# Designing an antibody Fv against a CoA-binding protein

A tyrosine on a helix is the most distinctive residue of this site on a CoA-binding protein from the Nitrospinae/Tectomicrobia group. The site also takes in the N-terminal helix and the C-terminal helix with its tail. All structures here are predicted, and every verdict on binding is computed from them rather than measured.

Target sequence: MNPSERRLAEILANARTIAVVGLSDDPGRASHRIAAYLQAAGYRILPVNPEVPEALGEKSFRSLEEIAGPVDIVDVFRRPALIPPVAEDFLRMKARPPVFWMQKGIAHPESARRLEAAGAEVVQDLCIKTAHRLLLAGQPSG

Starting Fv: VH: QVQLQQSGAELVKPGASVKISCKASGYTFTSYDMNWVKQRPGKGLEWIGQIYPGNGDTNYNGKFKGKATLTADKSSSTAYMQFSSLTSEDSAVYFCARNLGPWHKALGYWGQGTTLTVSS VL: DIQMTQTTSSLSASLGDRVSISCRASQDLVVLLNWYQQKPDGTVKLLIHYIKNLASGVPSRFSGSGFGTDYSLTITNLEQEDIATYFCQQTRKYPFTFGAGTKLEIK

Residues are numbered sequentially along each chain, not by an antibody convention, and binder residues are marked heavy or light.

In the starting model, light Asp28 forms a salt bridge with target Arg6, against which light Val30 and Phe67 also pack. Light Val31, Leu32 and Tyr50 cover target Ala9, Glu10, Ala13 and Leu136. Heavy Trp103 rests on target Tyr37 and Ala137. Hydrogen bonds join light Asn53 to target Asn14 and heavy Asn59 to target Ser141.

Each variant is built on the best design so far, called the reference, which is initially the starting Fv.

## 1. Light Val30→Asn

Predicted binding after light Val30→Asn deteriorates sharply. In CDR-L1, the valine packs against target Arg6, whose side chain offers a nonpolar stretch beneath its charged tip. The variant cannot be placed on the target with confidence, possibly because a polar amide suits that surface poorly.

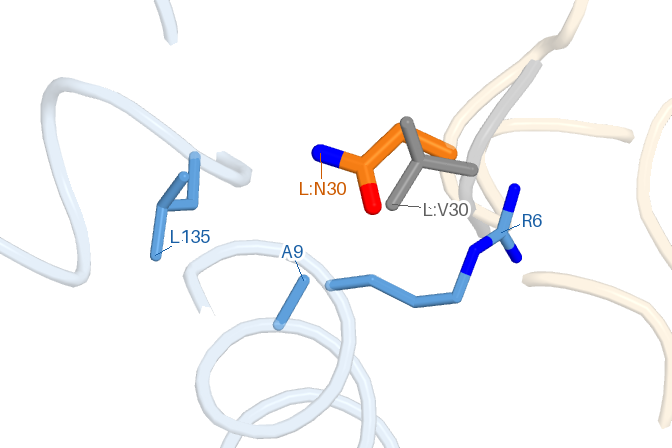
Light Val30→Asn is overlaid on the reference pose near target Arg6, Ala9 and Leu135, with the old side chain gray, the new one orange and target residues blue. These views use one predicted model apiece and draw its polar contacts as dashes; only those that persist from model to model count as bonds in the text.

## 2. Light Val30→Asp

The light Val30→Asp variant is judged far worse than the reference in predicted binding. A carboxylate might seem a natural partner for target Arg6, yet again no reliable pose emerges. Together, the two replacements suggest that nonpolar packing matters more here than charge pairing, which light Asp28 already supplies.

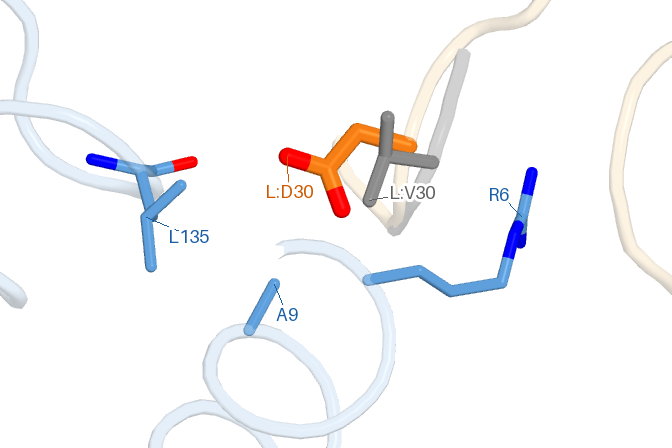
Light Val30→Asp is overlaid on the reference pose beside target Arg6, Ala9 and Leu135.

## 3. Heavy Asn59→Arg + light Asp28→Asn + light Tyr94→Gly

Set against the reference, this triple variant is predicted to be greatly inferior. It removes the asparagine that bonds to target Ser141, the charge that pairs with target Arg6, and a CDR-L3 ring that grazes target Gln139 and Ser141. No dependable pose results, and the loss cannot be assigned to any one replacement.

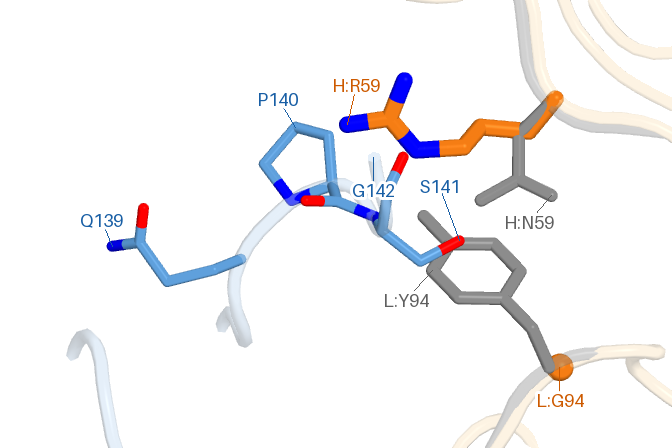
Heavy Asn59→Arg and light Tyr94→Gly are overlaid on the reference pose near target Gln139, Pro140, Ser141 and Gly142.

## 4. Heavy Trp103→Tyr

Modelled binding improves after heavy Trp103→Tyr. This CDR-H3 side chain keeps its packing on target Tyr37 and exchanges Ala137 for Ala40 and Ala41. Alanines leave room for a ring to lie close to a helix, and the narrower tyrosine probably fits that space better. This variant becomes the reference.

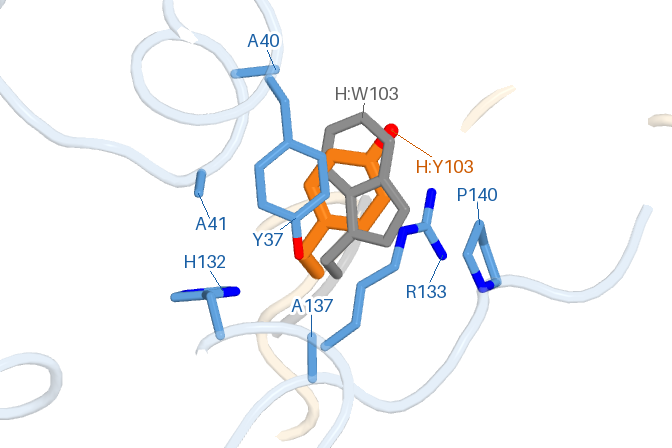
Heavy Trp103→Tyr is shown with target residues including Tyr37, Ala40, Ala41 and Ala137.

## 5. Heavy Pro102→Ile

The heavy Pro102→Ile variant is judged about equivalent to the reference in computed binding. Like the proline, the isoleucine only brushes target Ala40, so it adds little packing. Elsewhere, light Asn53 loses a hydrogen bond to the backbone of target Ala13. The reference keeps its proline.

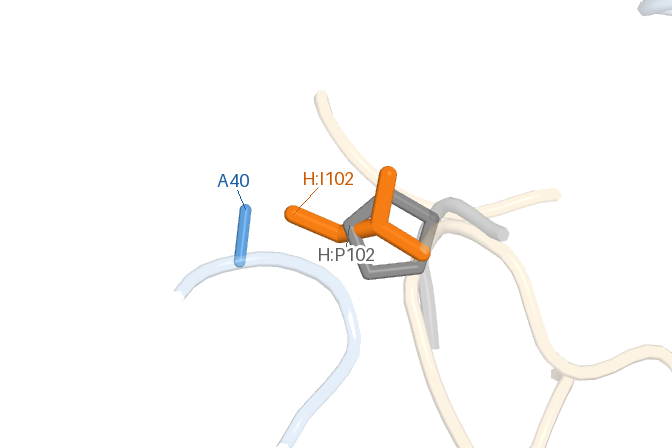
Heavy Pro102→Ile is shown beside target Ala40.

## 6. Heavy Pro102→Ile + heavy Tyr103→His + light Val30→Ile

Against the reference, this combination is predicted to be inferior. Heavy Ile102 again grazes target Ala40, and heavy His103 meets target Tyr37, Ala40 and Ala41 as the tyrosine does. Light Ile30 keeps the packing on target Arg6 and adds a backbone hydrogen bond to it, while light Tyr94 gains one to target Ser141. The added bonds do not explain the decline. The more polar histidine is a possible cause, but this variant does not isolate it.

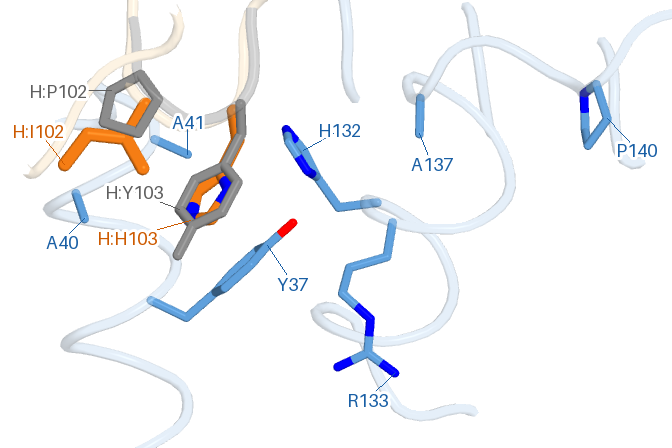
Heavy Tyr103→His and Pro102→Ile are shown with target residues including Tyr37, Ala40 and Ala41.

## 7. Heavy Asn55→Gly + light Leu32→Pro + light Tyr50→Ser

Expected binding falls steeply after these three replacements. In the reference, heavy Asn55 scarcely reaches target Ser141, whereas light Leu32 and Tyr50 both press on target Leu136, the tyrosine also covering Ala13. The variant has no credible pose. Stripping the cover from this hydrophobic patch is a plausible cause, although proline may also distort CDR-L1, and the effects cannot be separated.

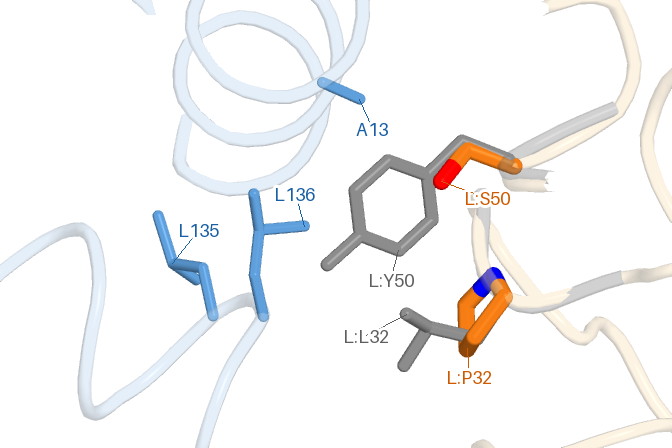
Light Tyr50→Ser and Leu32→Pro are overlaid on the reference pose near target Ala13, Leu135 and Leu136.

## 8. Heavy Asp33→Ser

The heavy Asp33→Ser variant is judged better than the reference in predicted binding. The CDR-H1 aspartate lies at the fringe of target Ser141, and the serine makes no lasting contact, so contacts do not account for the gain. Removing a charge from the edge of the interface may lower the cost of shedding water. This variant becomes the reference.

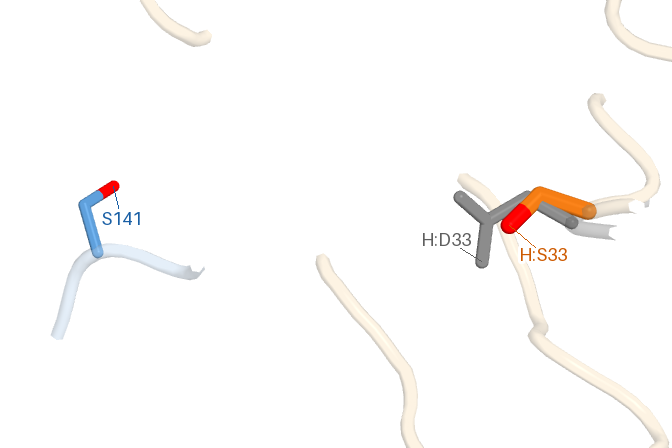
Heavy Asp33→Ser is shown near target Ser141.

## 9. Heavy Tyr103→His

Compared with the reference, heavy Tyr103→His is far inferior in modelled binding. In the current reference, the tyrosine reaches target Ala137 as well as Tyr37, Ala40 and Ala41. Histidine loses Ala137, and heavy Lys105 loses its hydrogen bond to that residue's backbone. Aromaticity alone seems insufficient, perhaps because imidazole is too small and polar for this surface.

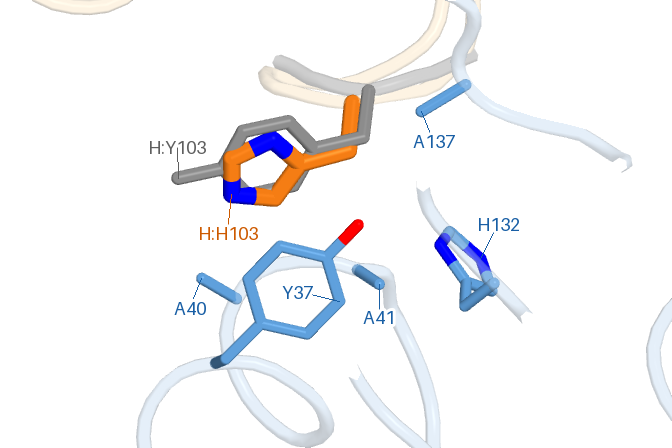
Heavy Tyr103→His is shown with target Tyr37, Ala40, Ala41, His132 and Ala137.

## 10. Light Tyr94→Leu

Predicted binding remains comparable after light Tyr94→Leu. The tyrosine only skims target Ser141, and the leucine has no persistent partner. The ring therefore appears to contribute little, and the reference stands.

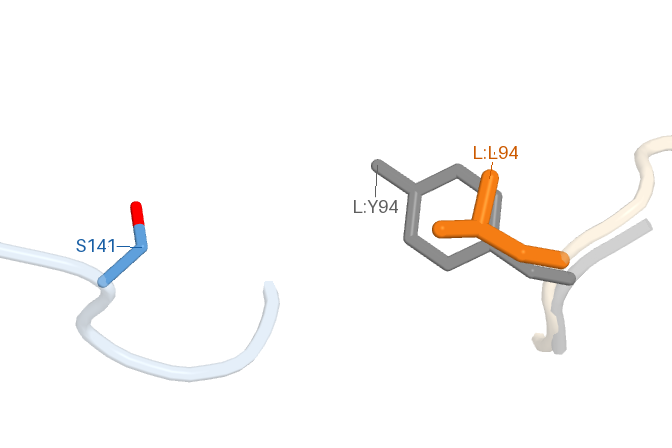
Light Tyr94→Leu is shown near target Ser141.

## 11. Light Val31→Asn

The light Val31→Asn variant is judged far worse in computed binding. The valine sits against target Ala9, Glu10 and Ala13 on the N-terminal helix, and without it the complex cannot be modelled confidently. Alanine side chains offer no hydrogen bonds, so an amide buried against them would probably lose its water without compensation.

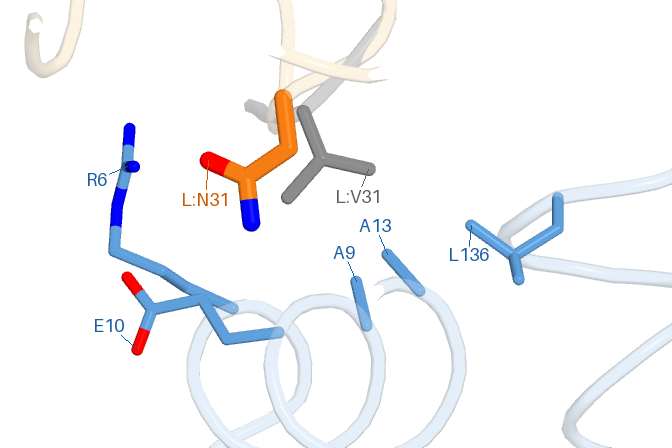
Light Val31→Asn is overlaid on the reference pose with target Arg6, Ala9, Glu10, Ala13 and Leu136.

## 12. Light Lys52→Asn

Set against the reference, light Lys52→Asn is predicted to be much inferior. The CDR-L2 lysine makes only glancing contact with target Asn14, and the asparagine makes no steady contact. So small a change in contacts does not explain so large a loss.

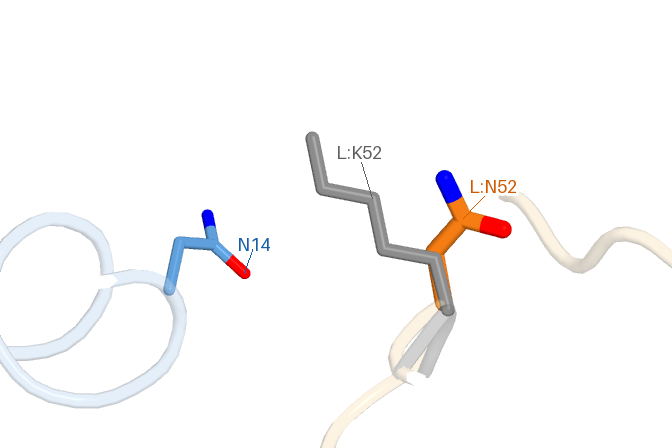
Light Lys52→Asn is shown near target Asn14.

## 13. Heavy Tyr103→Gln

Modelled binding deteriorates greatly after heavy Tyr103→Gln. Glutamine still meets target Tyr37 and Ala41 but gives up Ala40 and Ala137. A flexible polar chain is probably a poor substitute for a broad, rigid ring on this largely nonpolar surface.

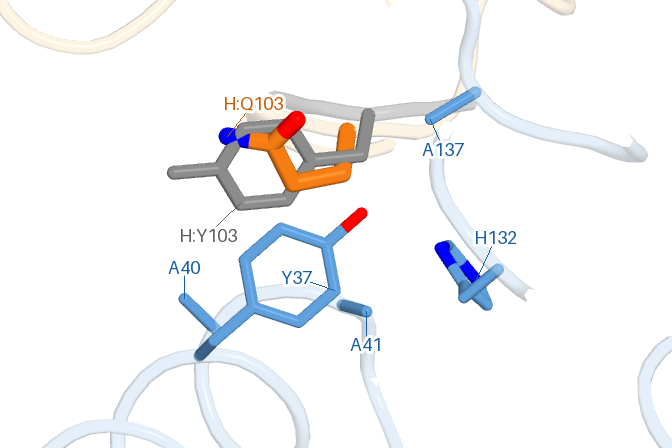
Heavy Tyr103→Gln is shown with target Tyr37, Ala40, Ala41, His132 and Ala137.

## 14. Heavy Gly101→Ala + heavy Pro102→Ile + light Tyr94→Phe

This triple variant is judged better than the reference in predicted binding. Heavy Ala101 packs on target Ala41, where glycine has no stable contact. Heavy Ile102 now packs on target Ala40, and the backbones of both heavy Ile102 and Tyr103 hydrogen-bond to the backbone of that alanine. Light Phe94 gives up the tyrosine's faint contact with target Ser141.

Isoleucine has a backbone NH that proline lacks, but it brings no gain on its own in variant 5. The combination seems to seat CDR-H3 more closely, though no single replacement can take the credit. All three enter the new reference.

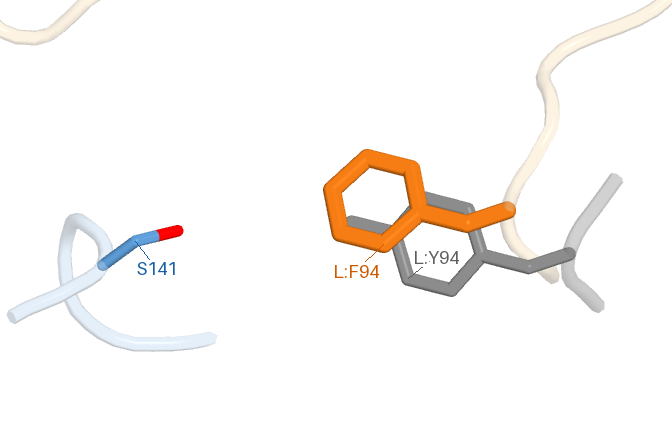
Light Tyr94→Phe is shown near target Ser141.

## 15. Light Leu54→Val

Against the reference, light Leu54→Val is essentially indistinguishable in computed binding. A marginal CDR-L2 contact with target Arg16 becomes a backbone hydrogen bond. Such a peripheral bond may merely replace one to water, and the leucine stays.

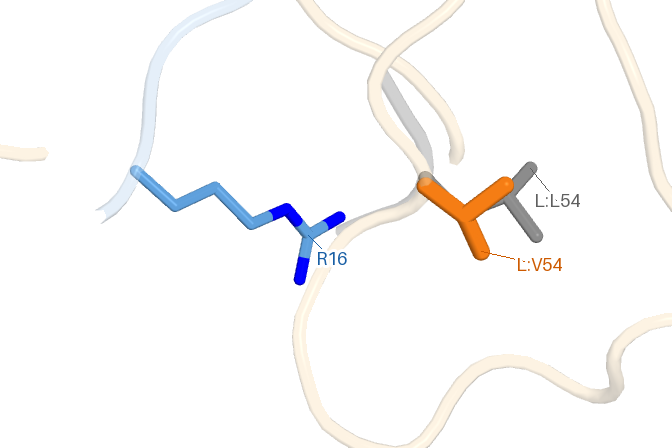
Light Leu54→Val is shown beside target Arg16.

## 16. Heavy Asp57→Leu

Expected binding remains comparable after heavy Asp57→Leu. The CDR-H2 aspartate just reaches target Ser141, while the leucine finds no consistent partner. Removing an acid near the target's tail is evidently not always a predicted gain, and the reference is unchanged.

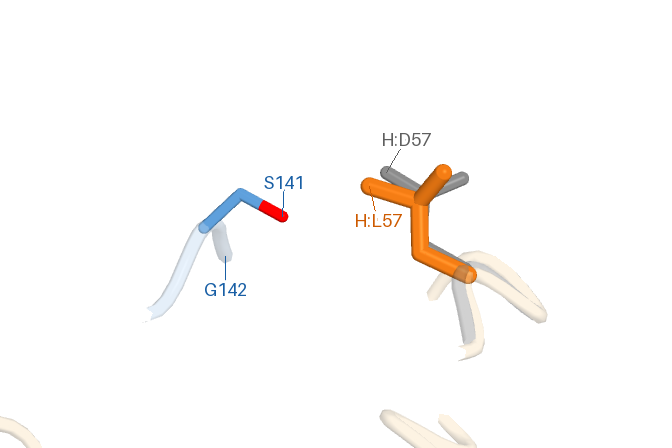
Heavy Asp57→Leu is shown near target Ser141 and Gly142.

## 17. Heavy Tyr103→Thr

The heavy Tyr103→Thr variant is judged far worse in predicted binding. Threonine packs on target Tyr37 and Ala137 but loses Ala40 and Ala41, including the backbone bond to Ala40. Heavy Ala101 and Ile102 also lose their hold on those alanines. The ring thus appears to help position the neighboring stretch of CDR-H3.

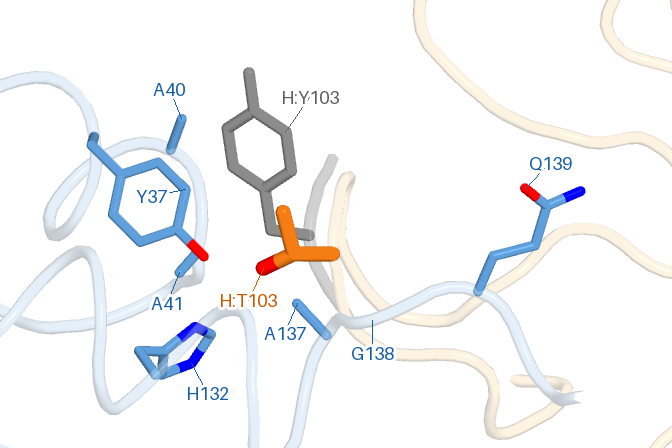
Heavy Tyr103→Thr is shown with target residues including Tyr37, Ala40, Ala41 and Ala137.

## The final design

The best design is variant 14, which carries heavy Asp33→Ser + Gly101→Ala + Pro102→Ile + Trp103→Tyr and light Tyr94→Phe. It is predicted to bind far better than the starting Fv, with a confidently modelled interface.

Final Fv: VH: QVQLQQSGAELVKPGASVKISCKASGYTFTSYSMNWVKQRPGKGLEWIGQIYPGNGDTNYNGKFKGKATLTADKSSSTAYMQFSSLTSEDSAVYFCARNLAIYHKALGYWGQGTTLTVSS VL: DIQMTQTTSSLSASLGDRVSISCRASQDLVVLLNWYQQKPDGTVKLLIHYIKNLASGVPSRFSGSGFGTDYSLTITNLEQEDIATYFCQQTRKFPFTFGAGTKLEIK

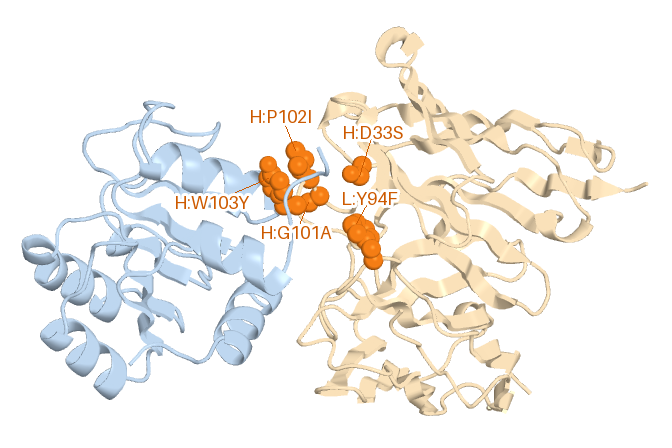
The final complex shows the target in pale blue, the binder in pale orange and the side chains that differ from the start as orange spheres.

## What this target wants from a binder

At target Tyr37, Ala40 and Ala41, the predictions favor a large aromatic ring at heavy 103. Tyrosine ranks above tryptophan, while histidine, glutamine and threonine fall far below tyrosine. Heavy Ala101 and Ile102, favored as part of a combination, extend the packing, and the loop bonds to the backbone of target Ala40.

On the target's N-terminal helix, the predictions favor nonpolar side chains such as valine at light 30 and 31. The best model also retains light Asp28 and Phe67 at target Arg6, light Leu32 and Tyr50 over target Leu136, and light Asn53 bonded to the backbone of target Ala13, though none is tested alone.

At the target's tail, heavy Tyr52 packs on Pro140. Serine is preferred to aspartate at heavy 33, while heavy 57 and light 94 tolerate leucine. The predicted choices to avoid are asparagine or aspartate at light 30, asparagine at light 31 or 52, and smaller polar side chains at heavy 103.